How does a small protein recognize a surface that is charged, greasy and polar within a short span? The site on N-alpha-acetyltransferase 40 from Bacillota poses this problem. One helix presents a lysine and a glutamate alongside a cysteine and several hydrocarbon side chains, more lysines lie nearby, and a neighboring loop offers a glutamine and exposed backbone.

The target's sequence is: MEIRRLKPTDSQKVIEMVKTFRTDTSNPGAAERFLQNDSNYIVACIEAERIVGFVLGYRLQRYDGQDDMIYIYEVSVLEEYRQRGIGKKMINELIGICKENKILKIFLITNKSNKPAVCLYESTGAKASHDDDIVYWYNML

The starting design is an 85-residue minibinder: SSKYFLEALSALEKLKALLEEPNPDVDKAMDIGIDYVRAYNELGAEGLAEDADAFMNLLSSEPDEEFFDKAADFVEIALKYYRSQ

Here is the predicted structure of the unmutated complex.
Amino acid sequence: MEIRRLKPTDSQKVIEMVKTFRTDTSNPGAAERFLQNDSNYIVACIEAERIVGFVLGYRLQRYDGQDDMIYIYEVSVLEEYRQRGIGKKMINELIGICKENKILKIFLITNKSNKPAVCLYESTGAKASHDDDIVYWYNML
Amino acid sequence: SSKYFLEALSALEKLKALLEEPNPDVDKAMDIGIDYVRAYNELGAEGLAEDADAFMNLLSSEPDEEFFDKAADFVEIALKYYRSQ
């Protein structure tokens, strides 16, 4: 079992990951282009050449040249691999990568009612924002 | 140091009391468990690390049929640890 950031040479593993974690057909060539973008982060747990869990994040640049941050968009672990600390290990790997690359902040959005997710983030040292924060959506249908 | 120790101990005692009820509320048990995790992370109690990791893994997954038994096992171990400090 290996935990690391994916590289462009991992594109075949990402194609298989999409089939495993999603019901949609994959977009050919999309995985390699995604991994070639330096702002895209997939930290995966790999077992027997298969991704069994991943953290998807995006590195966000600042217009004023201040230090970058990462937005965690998704964390997922296959059901049969849960309760093994894989989510925690992947987040800790991403934190380590951030420290090595002077990325000073990571943020994410989750629901307070998603107690397993809340525990995962609390157990890896995240602090909840102030209670008066709110997320707005514009729908461009 | 004493603030987070008391918070950890309080959460464990509340969880113990909840787990002794005839029909414990799993959502409430998870909320108290998360309160413990917050205190544990600030406290840095290394002597409990393996058991606390297992408990955090339990809380970071959807509760199953073994949830209450595993939570009770941890609470017993952890209370014994903190009361010996």

All structures and binding effects here are computed, and only experiments could confirm them.

At the start, the binder's second helix lies against target K115, P116, V118, C119, E122 and S123, and reaches K127. Its third helix meets target K88, C119, L120 and S123, while binder N57, S61, D64 and K70 gather around target Q83. Throughout, positions numbered 70 or below are the binder's, and higher ones are the target's. Each design is made from, and compared with, the best so far, called the parent.

Does D53E undermine what the starting design already does well? No, its predicted binding keeps pace. D53, on the third helix, forms a salt bridge with target K88. The longer glutamate keeps that bridge and also rests against the lysine, but the added contact brings no clear benefit, so the parent stays.

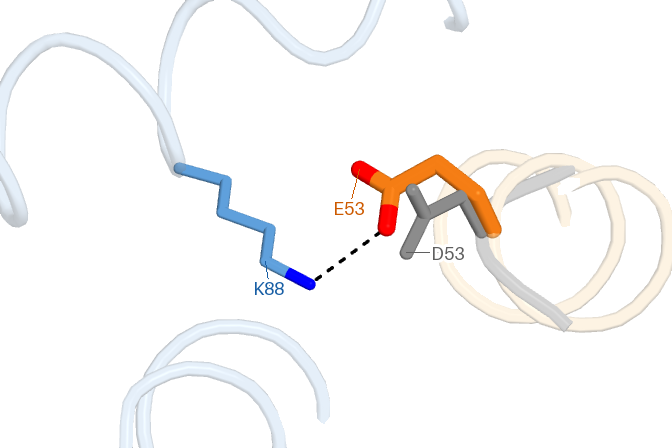
D53E is shown near target K88, with the old side chain gray, the new one orange and the target blue. Here and below, any dashes link polar atoms that lie close in one sampled model; the discussion ignores those that don't recur across predictions.

Would D27Y+R38H be worth keeping? No, predicted binding declines sharply. In the parent's second helix, D27 lies against target K115 and R38 forms a salt bridge with target E122. The mutant cannot be placed reliably on the target, so its contacts are unknown. Histidine, shorter and mostly neutral, probably replaces arginine poorly, though either mutation could be responsible.

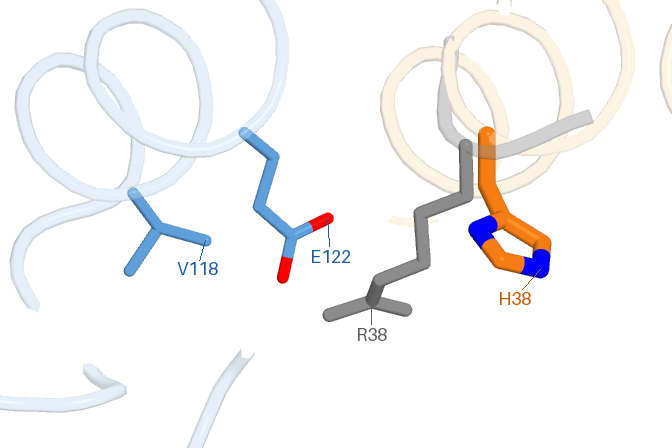
R38H is shown with target V118 and E122.

Does S60M compromise binding relative to the parent? No, it is a predicted improvement. On the third helix, S60 touches target L120 and hydrogen-bonds to its backbone. Methionine gives up that bond and lies against both C119 and L120, while binder D64 and K70 lose their hydrogen bonds to Q83. Covering the nonpolar patch apparently outweighs these polar losses, and this design becomes the parent.

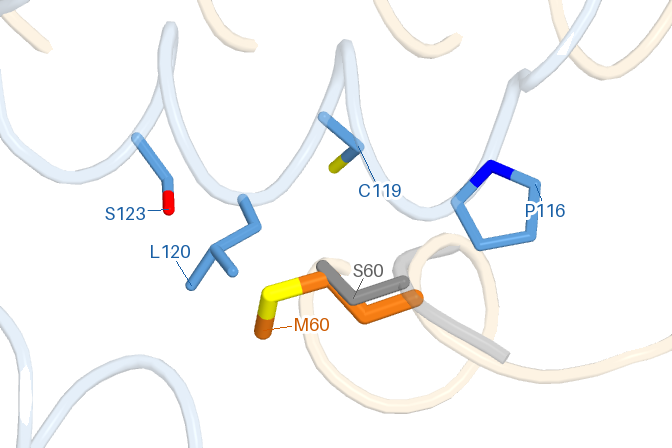
S60M is shown with target P116, C119, L120 and S123.

Is N57Y enhancing, neutral or detrimental for affinity? It is predicted to be detrimental. N57, on the third helix, rests against target Q83, whereas tyrosine lies farther along the loop, against R84 and G85. The large ring may suit this loop less well than the small amide. N57 stays.

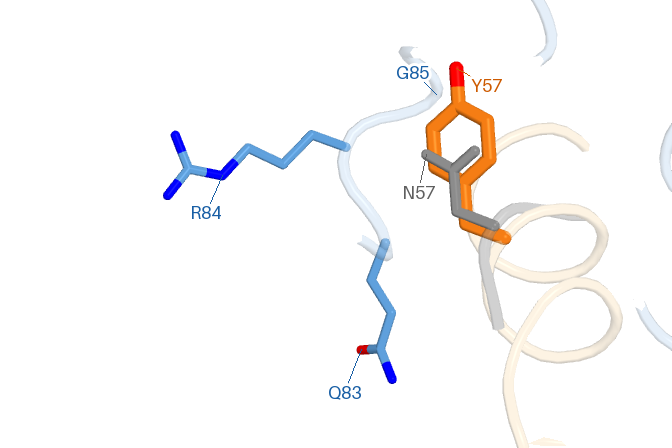
N57Y is shown with target Q83, R84 and G85.

Does N57Y+D64Q undermine the parent's fit? Yes, modelled binding is weaker. The tyrosine now reaches target Q83 as well as R84 and G85. In the binder loop after the third helix, D64 only grazes Q83, and Q64 makes no lasting contact. Since both tyrosine designs fall behind, losing touch with Q83 is unlikely to be the whole explanation.

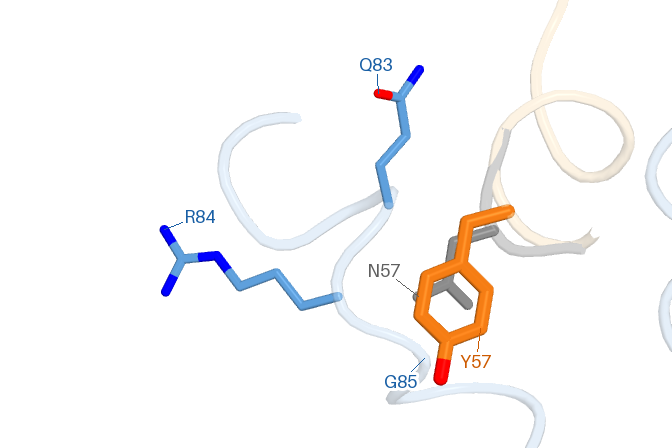
N57Y, from the double mutant, is shown with target Q83, R84 and G85.

If M56E were adopted, would it earn its place? Yes, predicted binding improves. In the parent, M56 on the third helix only brushes target K88, C119 and S123. Glutamate forms a salt bridge with K88, and binder N57 gains a hydrogen bond to the backbone of target G85. A charge partner for the lysine seems more useful here than a loosely seated nonpolar chain. M56E joins S60M in the parent.

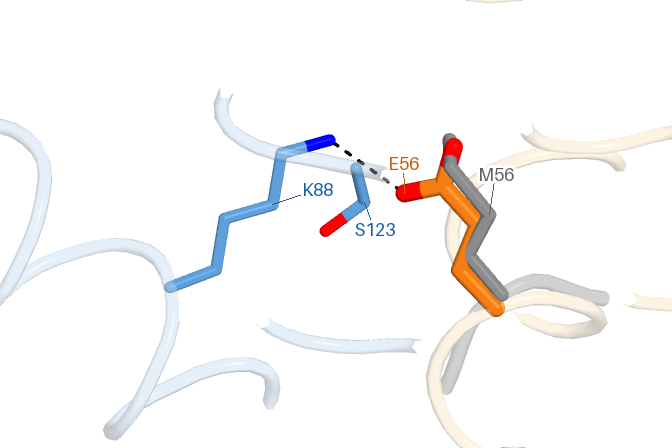
M56E is shown with target K88 and S123.

Does S61D compromise binding? No, it is predicted to match the parent. Loop residue S61 touches target Q83. Aspartate adds a hydrogen bond to Q83 and contact with target R82, while binder R38 settles against E122. The cost of drawing a charged group out of water may offset these gains, and the parent is unchanged.

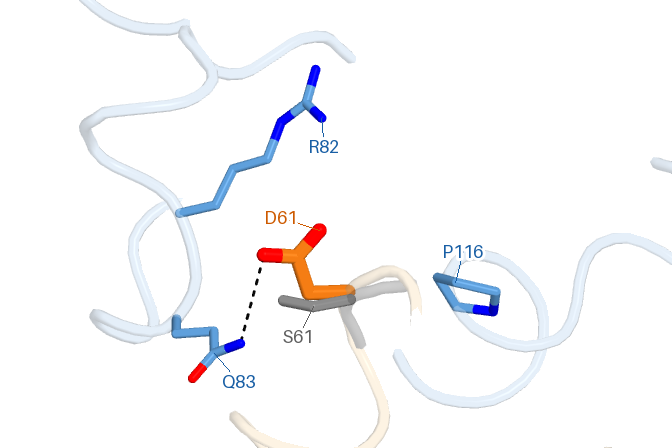
S61D is shown with target R82, Q83 and P116.

How would you classify N57D+L59Y+S61E: enhancing, neutral or detrimental? The prediction is strongly detrimental. In the parent, N57 hydrogen-bonds to the backbone of target Q83 and G85, L59 on the third helix touches C119, and S61 touches Q83. No dependable arrangement emerges for the mutant. Crowding by tyrosine and extra negative charge beside the loop are both plausible causes, but they cannot be separated.

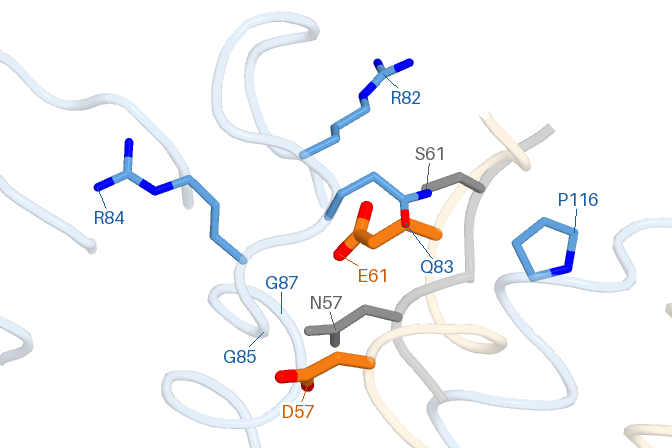
S61E and N57D are shown with target R82, Q83, R84, G85, G87 and P116.

Does D53L+L59I undermine what the parent does well? Yes, predicted binding falls steeply. D53 skims target K88, and leucine there has no stable partner. Isoleucine at 59 still touches C119, and binder S61 gains a hydrogen bond to Q83. These small contact changes do not explain so large a loss. Removing an acid near a lysine or branching the side chain closer to the helix backbone might contribute.

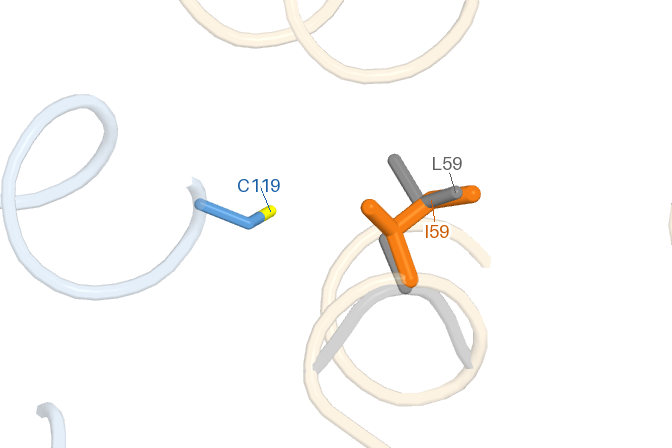
L59I is shown with target C119.

Would D31Q be worth adopting? No, computed binding declines greatly. D31, on the second helix, lies against target K115 and forms a salt bridge with it. Glutamine offers only a hydrogen bond, and binder V37 loses contact with C119. As a lone mutation, this suggests that the negative charge matters and that a neutral polar partner is not enough.

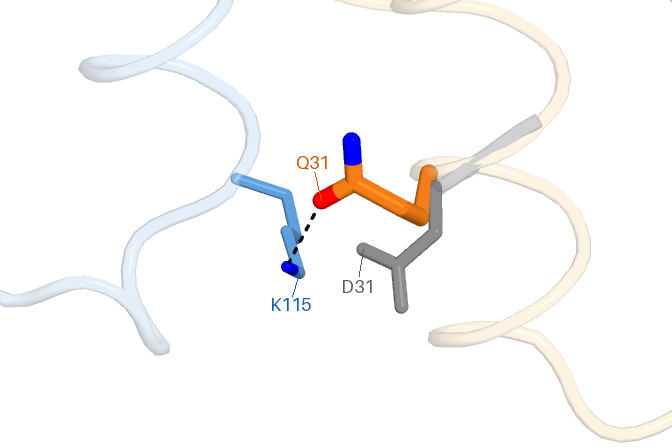
D31Q is shown with target K115.

Does N23D compromise binding relative to the parent? No, the predictions are about level. Position 23 sits in a binder loop, and neither side chain engages the target consistently. Elsewhere, binder R38 gains contact with E122 and S61 a hydrogen bond to Q83, while M30 parts from P116. These shifts have little net effect, and N23 stays.

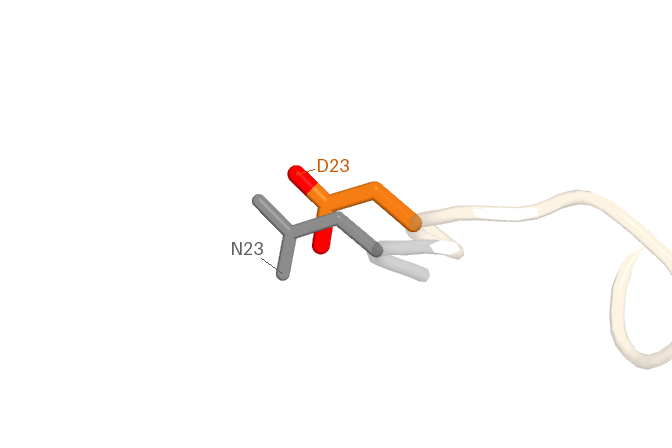
N23D is shown with no target residue close enough to draw.

Is M30Q+N57L+S61D enhancing, neutral or detrimental? It is predicted to enhance affinity. On the second helix, Q30 keeps methionine's contact with target K115 but loses P116. L57 gives up asparagine's hydrogen bonds to the target backbone, yet still lies against Q83 and bonds to it through its own backbone. D61 hydrogen-bonds to Q83, which serine merely touched. A better fit around Q83 is one possible reason, although no single mutation can take the credit. All three enter the parent.

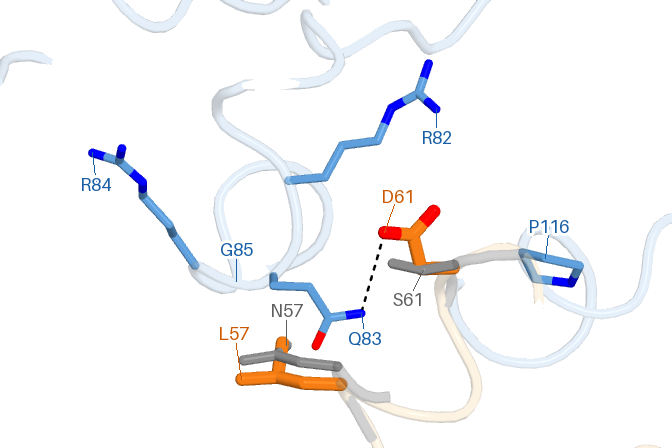
N57L and S61D are shown with target R82, Q83, R84, G85 and P116.

Does I32L+D53E undermine the parent's strengths? No, it builds on them, with better predicted binding. Neither position 32, on the second helix, nor position 53 holds a target contact before or after, though binder R38 gains contact with target E122. The effect may be indirect, perhaps because leucine and glutamate favor helices more than the residues they replace. D53E alone was neutral in an earlier parent, which leaves its share here uncertain. Both are carried forward.

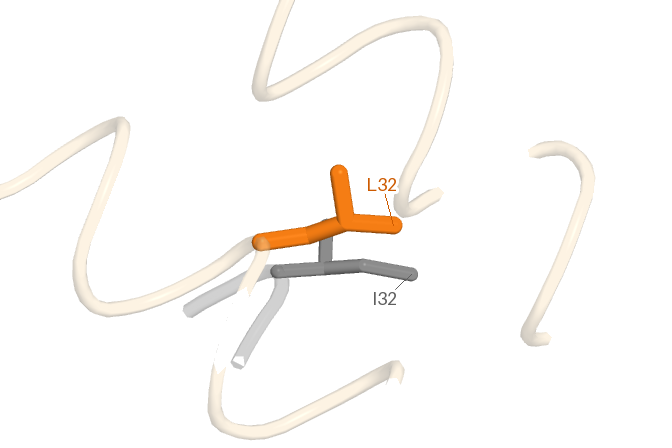
I32L is shown with no target residue within drawing range.

If Q30D+R38D+E56Q were adopted, would it be worth keeping? No, predicted binding is far poorer. In the parent, Q30 touches target K115, while R38 and E56 form salt bridges with E122 and K88. The mutant has no trustworthy placement. A likely reason is that R38D sets an acid opposite an acid while E56Q removes the lysine's charge partner.

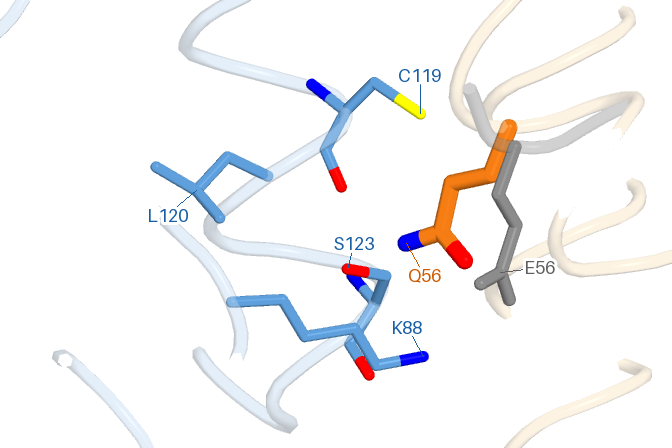
E56Q, overlaid on the earlier design's pose, is shown with target K88, C119, L120 and S123.

Does M60D+D61E compromise binding? Yes, severely, according to the prediction. The parent's M60 covers target C119 and L120, and D61 hydrogen-bonds to Q83. How the mutant would sit is unresolved. Burying aspartate against a nonpolar patch should be costly, though the longer acid at 61 may also contribute.

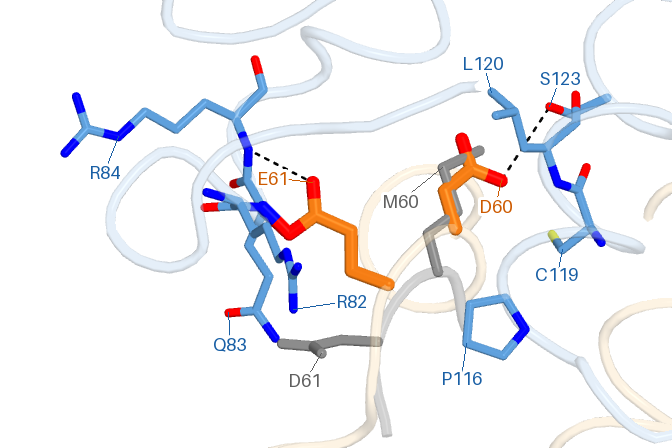
M60D and D61E are shown with target R82, Q83, R84, P116, C119, L120 and S123.

Where does L57Q fall: enhancing, neutral or detrimental? Its computed effect is detrimental. Glutamine still rests against target Q83, but the hydrogen bond from the binder's backbone disappears. Leucine may position that backbone better, a reminder that a more polar side chain need not mean more hydrogen bonding. L57 stays.

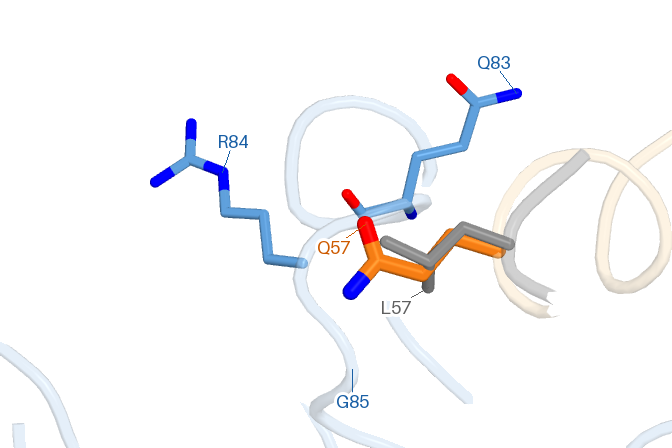
L57Q is shown with target Q83, R84 and G85.

Does E42S+L59T+E62N undermine what the parent achieves? Yes, modelled binding is much weaker. In the parent, E42 on the second helix forms a salt bridge with target K127, L59 touches C119, and loop residue E62 grazes P116. The mutant's contacts cannot be assigned with confidence. Serine cannot supply the bridge and threonine offers less nonpolar surface, so several losses may combine.

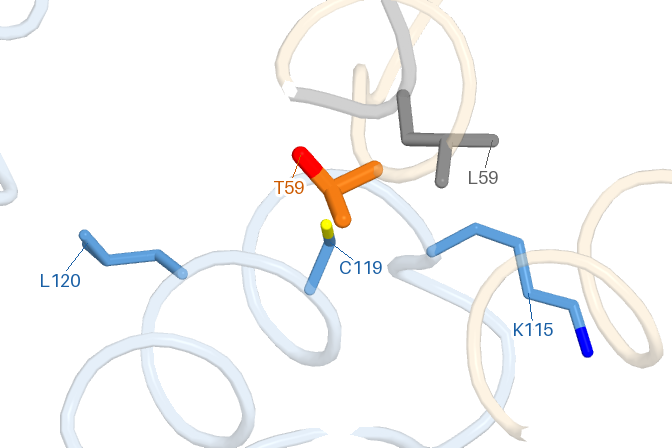
L59T, overlaid on the earlier design's pose, is shown with target K115, C119 and L120.

Would R38M be worth keeping? No, predicted binding drops sharply. Methionine still lies against target E122 but cannot form arginine's salt bridge. Binder I34 also loses contact with K115, V118 and E122, and a new hydrogen bond from E56 to S123 does not compensate. The charge pair may therefore also help seat the neighboring turn of helix.

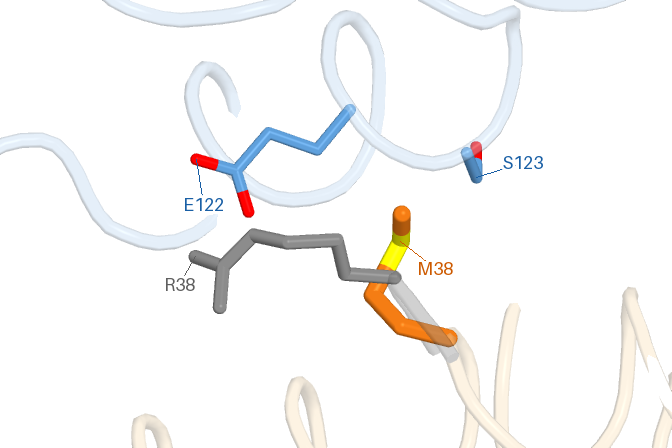
R38M is shown with target E122 and S123.

Does V37I+R38K+M60L compromise binding relative to the parent? Yes, it is predicted to bind less well. K38 keeps the salt bridge with target E122 and L60 still covers C119 and L120, but I37 only brushes S123, where valine sat against C119 and S123. Binder D27, N41 and E56 gain contacts, while I34 pulls away from K115 and E122, and E42 loses its bridge to K127. Together, even conservative mutations appear able to disturb the second helix's fit.

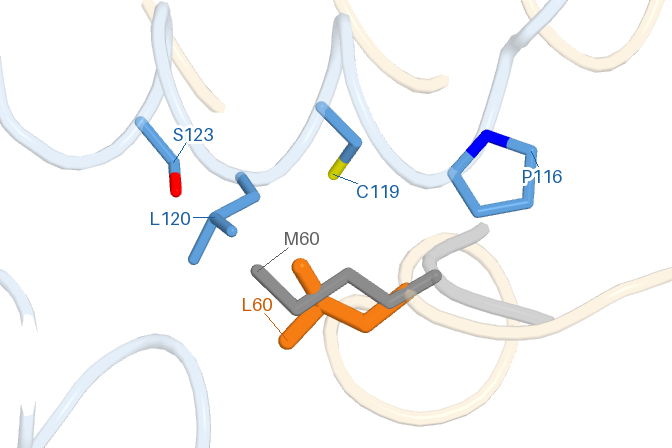
M60L is shown with target P116, C119, L120 and S123.

The best design overall carries M30Q+I32L+D53E+M56E+N57L+S60M+S61D. It is predicted to bind far better than the starting design, and its interface is modelled with confidence.

Its sequence is: SSKYFLEALSALEKLKALLEEPNPDVDKAQDLGIDYVRAYNELGAEGLAEDAEAFELLLMDEPDEEFFDKAADFVEIALKYYRSQ

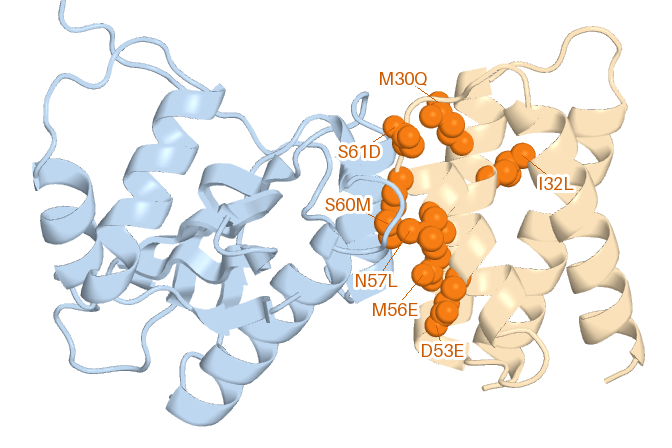
The whole final complex is shown with the target pale blue, the binder pale orange and the side chains that differ from the start as orange spheres.

What, then, does this target want from a binder? The predictions favor a nonpolar center bordered by complementary charges. Binder I34, V37, L59 and M60 surround target C119, with M60 extending over L120. Methionine's advantage over serine at 60 is the clearest evidence for a hydrophobic side chain in this center.

Around it, the predictions favor aspartate at 31 for target K115, arginine at 38 for E122 and glutamate at 56 for K88, each supported by a single mutation. Glutamate at 42 pairs with K127, though its contribution is not isolated. At the target's loop, leucine at 57 and aspartate at 61 engage Q83. Binder Q30, L32 and E53 also belong to favorable combinations, without proof of their individual value.

The changes to avoid, on these predictions, are neutralizing positions 31 or 38 and putting tyrosine or glutamine at 57. Combined mutations also caution against a charge at 60, replacing L59, or making several similar-looking swaps at once. Added contacts alone do not ensure better predicted binding, so each side chain is best judged by how its charge and shape suit the surface it faces.